# Mutations in a helical minibinder against a cytokinin phosphoribohydrolase

A site that mixes exposed aromatic rings with charged side chains poses a chemical problem: a binder must cover nonpolar surface without leaving polar groups cut off from water and unpaired. The site considered here lay on cytokinin riboside 5'-monophosphate phosphoribohydrolase from Betaproteobacteria, and the binder was an 88-residue design that faced it with two helices. All structures were computed, and every binding outcome was a prediction from a modeled interface, not a measurement.

Target sequence: MVNPVFSIAVYCGSRPGTEPAHTDAATEVGTWIGSRGGQLVYGGGKTGLMGTVARACAQAGGRVLGVMPRALVAREVANTDCDELVVVETMHERKAIMAERSDAFIAMAGGIGTFEELFEIWTWRQLGYHNKPVGLLNINGYYDGLNTFIQTALRAEFMDDRQMALIEVGCEPAALLHTLVGHWEDNLKGR

Starting binder: SEKIEIEYIRAKNDRESAENLERIFENWLEEAEEKREEYKKNPGKMSEESFKYLNLLIYQLEDFIKWAFEEKQYYKKLEKKYEEELKQ

Predicted complex (target, then binder):
């Protein structure tokens, strides 16, 4: 494949966690992207949910773009089976390249790094640095606490409806991905 | 060893993530506190119900900042531990 139809950044953990549902969701996300001629943009790792989403995308015929700090590449944690591996020097560069090379973003289960990536890309959209769709995939209630926090902010009138519309929360991978790509397609038409 | 080097890099990255989250929540807290001060100067600017949720949000943001600070301190210690082990 020469040019992907769309590119989706996936933020997720390097470990599968204790529940198979997160691994199943990662497989579904990767497969959805790949079977539709898309490109996965991700952290470049070969283990955990990162590895699962990358393998599923590749197996479905999609393109895989990894972005990884040089220090981790040198320690053989990188997925060298990526169609493209962008090597960066800092985590800030990693986040910036992932955002630049993607049309939409989705966060899945992960640790503090995944939380930070989600809040930063959502904040960047709120500030107008981009207008790309941002999704939060809430499998088995993993993000119920965060969703409660978001609702408090809405009811406090701290964020208005326009700002809250800048993040999509869903529990069904295919439905959420369809929504994100649809919003991206709508953005293209408004240009 | 290679494992210690990987753990060092991961601890450093997690510390940096905690630092950035702390900064993000501190900025949101500042905005929320400004909104609360605006209500105190002009009480008709928002409903009493929304004001109660604004106070709850401020409380939640203070908790998130504390959590992010504690995560930062934890990974800072872990980063330093592995840095010292790498020098041996």
């Amino acid at each position: 494949m020469v040019n992907p139809v769309f590119s989706i950044a996936v933020y997720c953990g390097s470990r599968p966690g204790t529940e198979p549902a997160h691994t199943d969701a990662a497989t579904e996300v990767g497969t959805w992207i790949g079977s539709r001629g898309g490109q996965l943009v991700y952290g470049g790792g070969k283990t955990g949910l990162m590895g699962t989403v990358a393998r599923a995308c590749a197996q479905a015929g999609g393109r895989v773009l990894g972005v990884m700090p040089r220090a981790l590449v040198a320690r053989e944690v990188a997925n060298t089976d990526c169609d493209e591996l962008v090597v960066v020097e800092t985590m800030h560069e990693r986040k910036a390249i992932m955002a630049e090379r993607s049309d939409a973003f989705i966060a899945m289960a992960g640790g503090i790094g995944t939380f930070e990536e989600l809040f930063e890309i959502w904040t960047w959209r709120q500030l107008g640095y981009h207008n790309k769709p941002v999704g939060l995939l809430n499998i088995n209630g993993y993000y119920d606490g965060l969703n409660t926090f978001i609702q408090t902010a809405l009811r406090a009138e701290f964020m208005d409806d326009r700002q809250m519309a800048l993040i999509e929360v869903g529990c069904e991978p295919a439905a959420l991905l369809h929504t994100l790509v649809g919003h991206w397609e709508d953005n293209l038409k408004g240009r | 060893s290679e494992k210690i080097e990987i753990e060092y890099i991961r601890a450093k990255n997690d510390r940096e993530s905690a630092e950035n989250l702390e900064r993000i929540f501190e900025n949101w807290l500042e905005e929320a506190e400004e909104k609360r001060e605006e209500y105190k100067k002009n009480p008709g600017k928002m409903s009493e119900e929304s004001f109660k949720y604004l106070n709850l949000l401020i409380y939640q943001l203070e908790d998130f900042i504390k959590w992010a600070f504690e995560e930062k301190q934890y990974y800072k210690k872990l980063e330093k531990k592995y840095e010292e082990e790498l020098k041996q």

Each candidate was built from and compared with the template, the best design up to that point. Residues belong to the binder unless identified as the target's.

## 1. Ile6→Glu + Ala32→Leu

Modeling suggested that, upon Ile6→Glu + Ala32→Leu, the binder lost much of its affinity. Ile6 had rested against target Arg75 and Val77, and Ala32 against target Phe158. The candidate could not be placed reliably. Either charge at a nonpolar contact or crowding beside the ring may have been responsible.

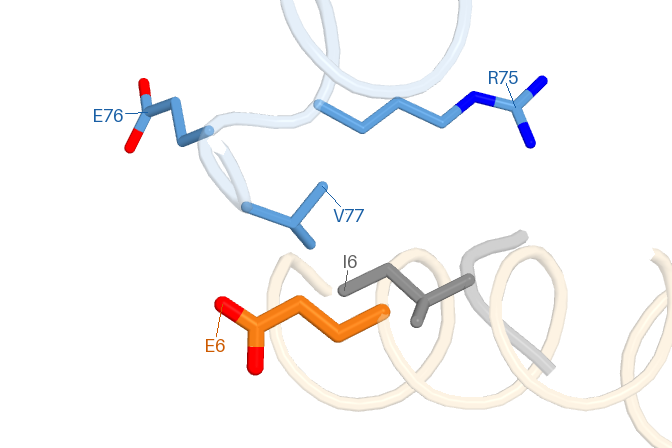
Ile6→Glu beside target Arg75, Glu76 and Val77, with the old side chain gray, the new one orange and target residues blue. Dashes in these pictures mark polar contacts in a single prediction; only those that persist from model to model count as bonds in the text.

## 2. Arg10→Ala + Tyr53→Phe

With the template as the baseline, Arg10→Ala + Tyr53→Phe sharply lowered predicted affinity. Arg10 had only grazed target Val77, and alanine made no steady contact. Phe53 still lay against target Arg155 and Ala156 but lacked tyrosine's hydrogen bond to that arginine, while Leu57 lost contact with target Thr152. The missing hydroxyl was a plausible cause, though not an isolated one.

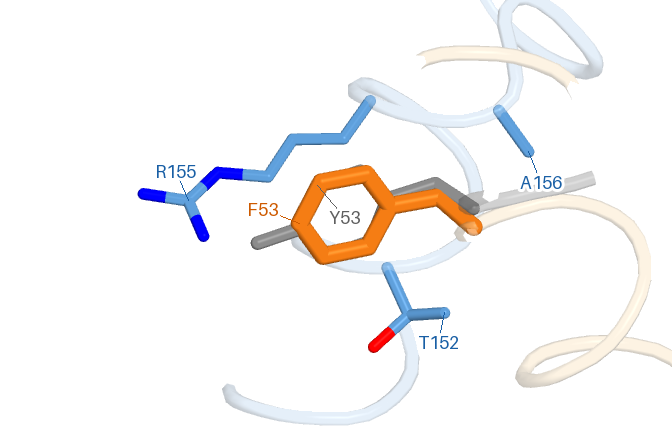
Tyr53→Phe beside target Thr152, Arg155 and Ala156.

## 3. Tyr53→Asp + Gln60→Asn

In the Tyr53→Asp + Gln60→Asn candidate, the binder's predicted hold was far weaker. No dependable binding geometry emerged. Tyr53 had engaged target Arg155 and Ala156, and Gln60 target Phe149 and Thr152. Both replacements were shorter and may have failed to reach this target helix.

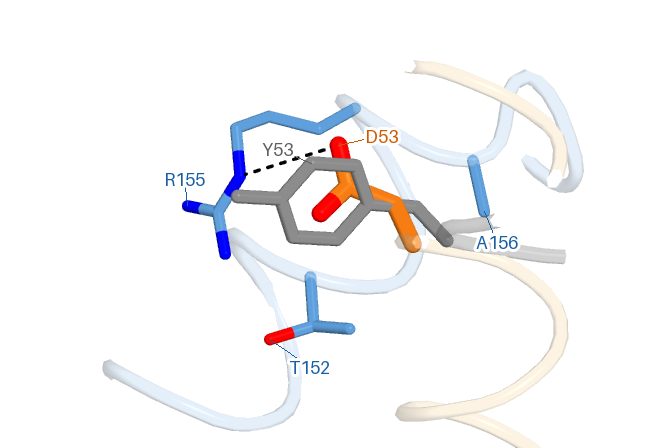
Tyr53→Asp near target Thr152, Arg155 and Ala156.

## 4. Asn20→Ser

Modeling suggested that, upon Asn20→Ser, the binder lost affinity. Both residues touched target Glu116 and hydrogen-bonded to it, so the contacts did not explain the loss. Asparagine's longer amide may have met the carboxylate at a better angle.

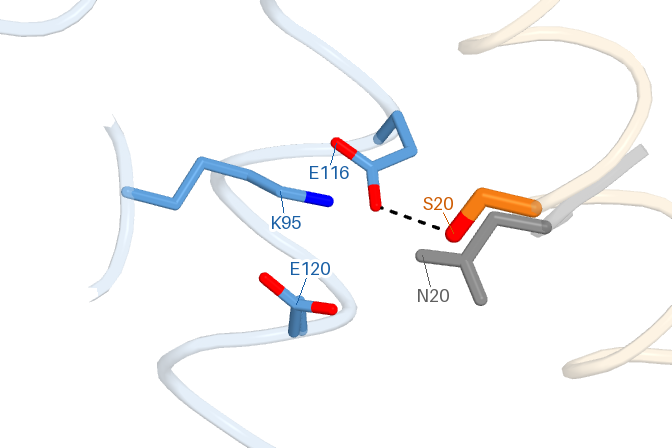
Asn20→Ser with target Lys95, Glu116 and Glu120.

## 5. Ile6→Asp + Leu57→Tyr

Relative to the template, Ile6→Asp + Leu57→Tyr greatly lowered computed affinity. The candidate's position on the target was uncertain. Leu57 had nestled among target Phe149, Thr152, Ala153, Ala156 and Phe158, where tyrosine may have been too large. Position 6 had again exchanged a nonpolar side chain for an acid, so either mutation could have done the damage.

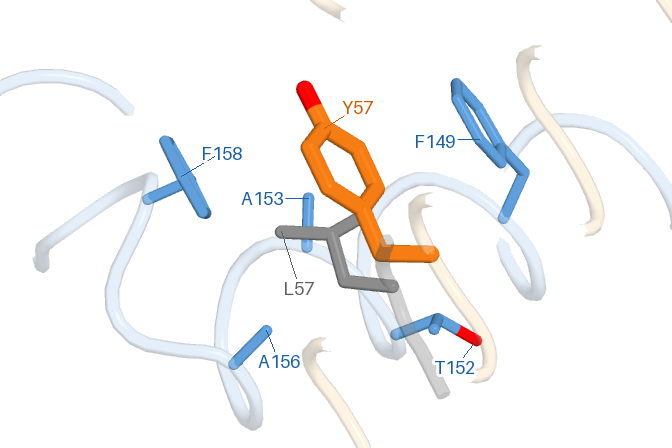
Leu57→Tyr among target Phe149, Thr152, Ala153, Ala156 and Phe158.

## 6. Trp28→Ile

In the Trp28→Ile candidate, the modeled hold on the target was far weaker, and no convincing complex formed. Trp28 had spanned target Phe119, Trp122, Phe149, Phe158 and Met159. This single mutation suggested that hydrophobicity alone was insufficient and that the largely aromatic pocket needed the broad, flat indole.

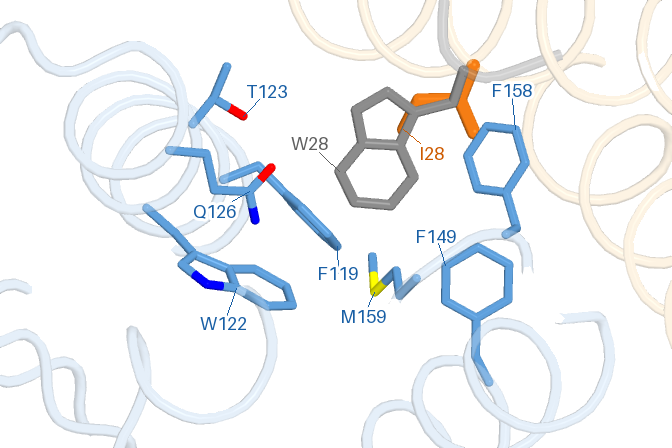
Trp28→Ile amid target residues including Phe119, Trp122, Phe149, Phe158 and Met159.

## 7. Ser17→Ala + Glu31→Met

Modeling suggested that, upon Ser17→Ala + Glu31→Met, the binder gained affinity. Position 17 still touched target Ile112 and Glu116, and position 31 target Phe158. Elsewhere, Trp28 gained a hydrogen bond to target Thr123, and Tyr75 reached target Ile112. Both new side chains were less polar and probably cheaper to bury, but neither could be credited alone. This candidate became the template.

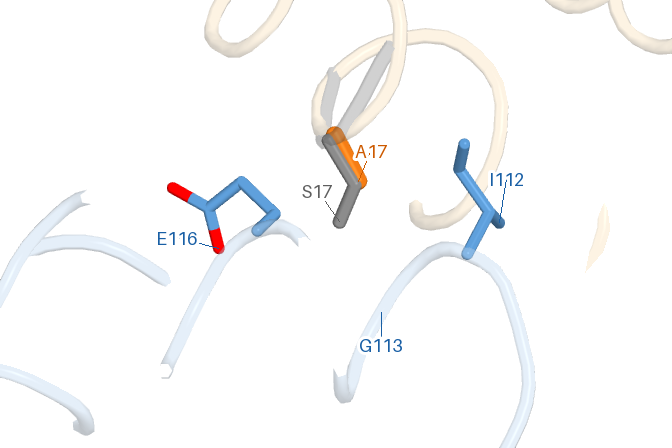
Ser17→Ala beside target Ile112, Gly113 and Glu116.

## 8. Arg10→Phe

With the new template as the baseline, Arg10→Phe lowered predicted affinity. Arginine had brushed target Arg15 and Val77, whereas phenylalanine settled against target Leu72. The added nonpolar contact did not account for the decline; a flexible polar residue may have better suited this edge of the interface.

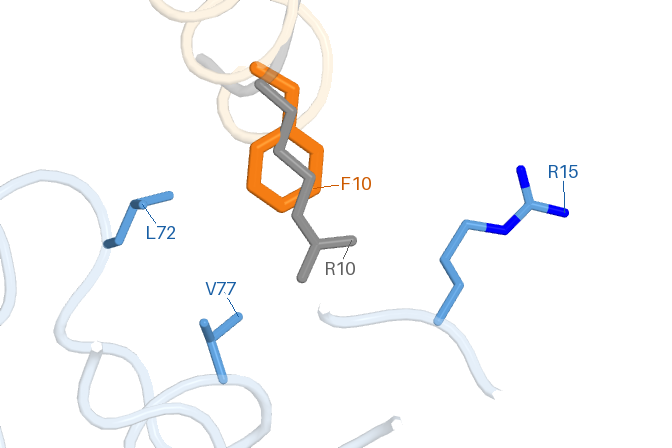
Arg10→Phe near target Arg15, Leu72 and Val77.

## 9. Ile9→Ser + Gln60→Met

In the Ile9→Ser + Gln60→Met candidate, the computed hold was weaker. Met60 kept target Phe149 and Thr152 and added target Thr148. Ser9 kept target Leu72 but lost target Ala71, and target Arg75 lost both its salt bridge with Glu5 and its contact with Ile6, which now touched target Ala74. The Trp28 hydrogen bond also disappeared. Loosening at the start of helix 1 was one possible cause.

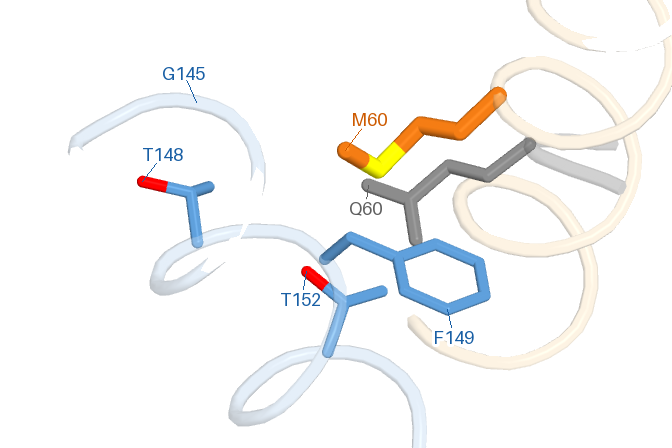
Gln60→Met alongside target Gly145, Thr148, Phe149 and Thr152.

## 10. Glu7→Asp + Leu54→Met

Modeling suggested that, upon Glu7→Asp + Leu54→Met, the binder retained about the same affinity. Neither acid at position 7 made steady contact, and Met54 reached target Phe158 as well as Ala156. Phe25 and Ser50 gained contacts with target Phe115 and Ala156, respectively, while Lys35 lost its hydrogen bond to the backbone of target Glu157. These changes may have offset each other, and the template was kept.

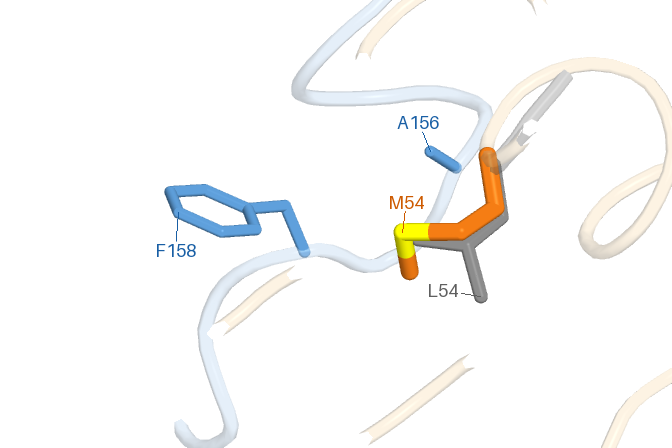
Leu54→Met beside target Ala156 and Phe158.

## 11. Asn20→Tyr + Ser50→His

Against the template, Asn20→Tyr + Ser50→His steeply lowered expected affinity and left the binding mode unresolved. Asn20 had hydrogen-bonded to target Glu116 and Glu120, and Ser50 to target Glu157 and the backbone of target Arg155. A bulky ring probably fitted poorly at one or both of these close polar contacts.

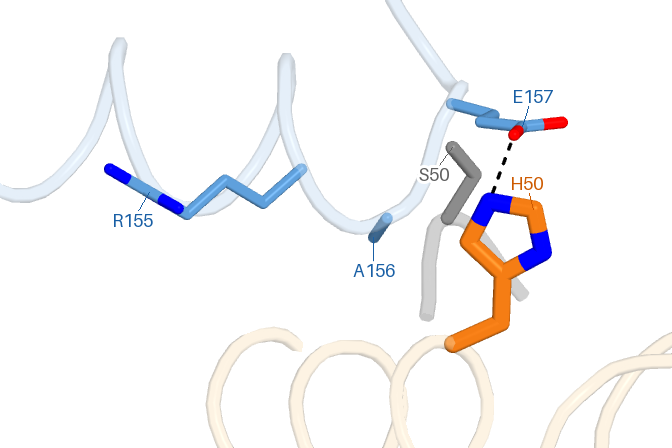
Ser50→His next to target Arg155, Ala156 and Glu157.

## 12. Ile65→Ala

In the Ile65→Ala candidate, the predicted hold was stronger. Neither residue steadily touched the target. Ile24 even lost contact with target Glu120, and the hydrogen bonds from Trp28 to target Thr123 and from Lys35 to target Glu157 disappeared, so the contacts offered no explanation. Alanine may have stabilized helix 2 or altered how the binder's helices sat together. This candidate became the template.

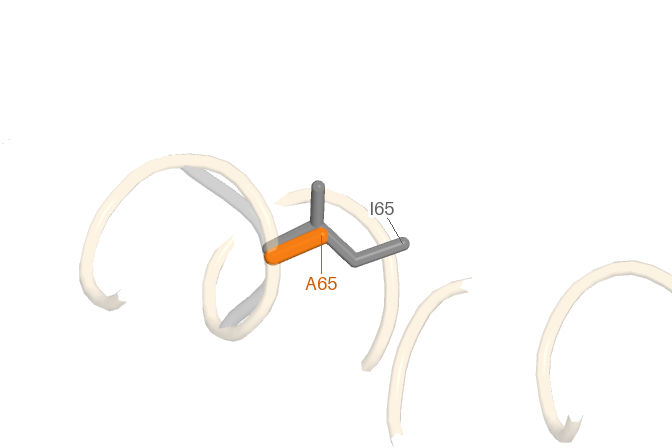
Ile65→Ala, with no target residue near enough to be drawn.

## 13. Ile9→Ser

Modeling suggested that, upon Ile9→Ser, the binder lost affinity. Isoleucine had lain against target Ala71 and Leu72, which serine scarcely reached. As in candidate 9, Glu5 and Ile6 both released target Arg75. Seen without a second mutation, this implied that Ile9 helped seat the start of helix 1.

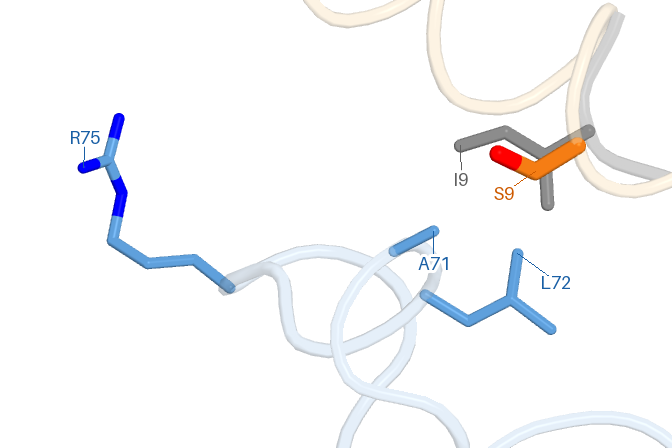
Ile9→Ser near target Ala71, Leu72 and Arg75.

## 14. Arg10→Phe + Glu79→Trp

With the template as the baseline, Arg10→Phe + Glu79→Trp greatly lowered modeled affinity. Phe10 removed a positive charge near target Arg15 and again met target Leu72, while position 79 made no steady contact before or after. Ala17 and Lys35 regained target Ile112 and Glu157, respectively, but Asn20 lost its hydrogen bond to target Glu120 and Leu57 lost target Thr152. The drop exceeded that in candidate 8, although the differing templates prevented assigning the excess to Trp79.

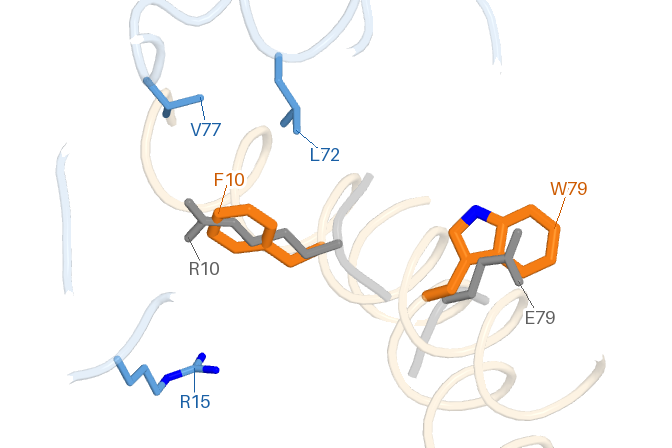
Arg10→Phe + Glu79→Trp, shown with target Arg15, Leu72 and Val77.

## 15. Leu21→Asn + Phe64→Tyr

In the Leu21→Asn + Phe64→Tyr candidate, the expected hold was far weaker, with no trustworthy placement. Leu21 had sat among target Ile112, Phe115, Glu116 and Phe119, and Phe64 against target Phe149. Both mutations brought polar groups to mostly nonpolar surface, where shedding water was probably costly.

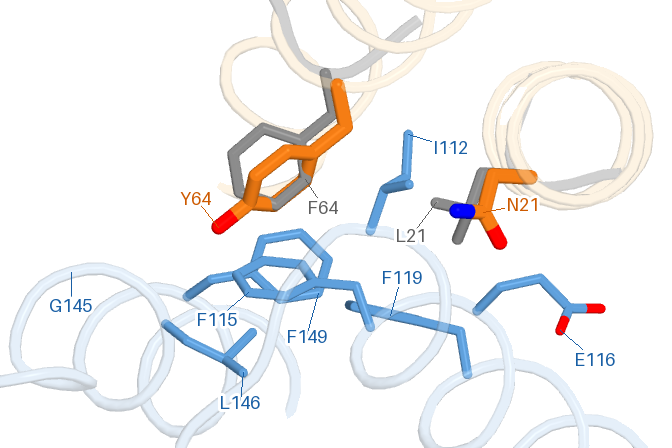
Leu21→Asn + Phe64→Tyr laid onto the template's pose, with target residues including Ile112, Phe115, Phe119 and Phe149.

## 16. Met31→Val

Modeling suggested that, upon Met31→Val, the binder lost much of its affinity. Both residues touched target Phe158, so the contacts left the loss unexplained. Since glutamate had also been accommodated here, length or helix propensity may have mattered more than hydrophobicity: short, β-branched valine fell below both earlier residues in each respect.

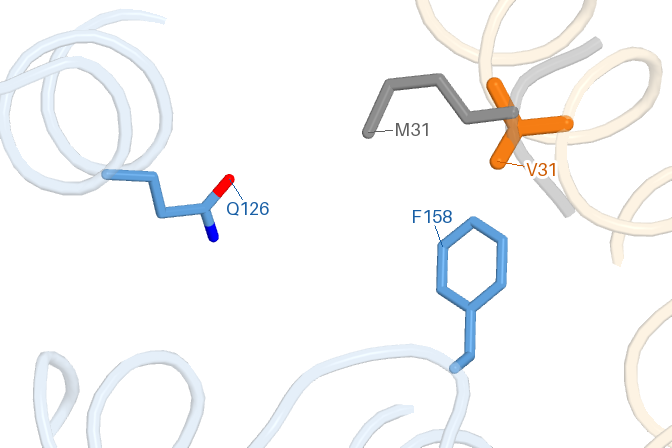
Met31→Val beside target Gln126 and Phe158.

## The best design and the target's preferences

Candidate 12 was the best design overall, carrying Ser17→Ala + Glu31→Met + Ile65→Ala. It was predicted to bind far better than the starting design, and its interface was modeled with confidence.

Final binder: SEKIEIEYIRAKNDREAAENLERIFENWLEMAEEKREEYKKNPGKMSEESFKYLNLLIYQLEDFAKWAFEEKQYYKKLEKKYEEELKQ

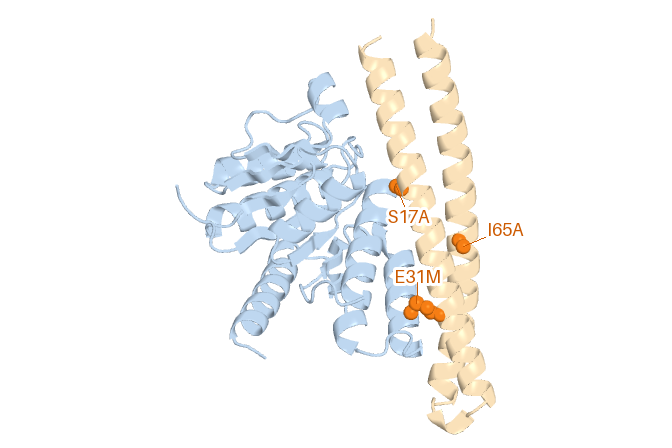
The final complex, with the target pale blue, the binder pale orange and side chains that differ from the start as orange spheres.

The predictions favored a closely fitted hydrophobic center. The clearest evidence supported a large aromatic, Trp28, in the pocket lined by target Phe119, Trp122 and Phe149, and a long side chain, Met31, over target Phe158. Paired mutations less directly supported leucines at positions 21 and 57, Phe64, and alanines at 17 and 32. At the start of helix 1, the models favored Ile9 against target Ala71 and Leu72, and probably Ile6 beside it.

Around this center, they favored Asn20 facing target Glu116 and Glu120 and, more tentatively, the hydroxyls of Ser50 and Tyr53 near target Arg155 and Glu157. Away from the interface, alanine was preferred to isoleucine at 65. The predictions argued against shrinking residues 9, 20, 28 or 31 and against phenylalanine at 10. With the uncertainty of paired mutations, they also disfavored acids at 6, added polarity or bulk in the center, and rings in place of small hydrogen-bonding residues.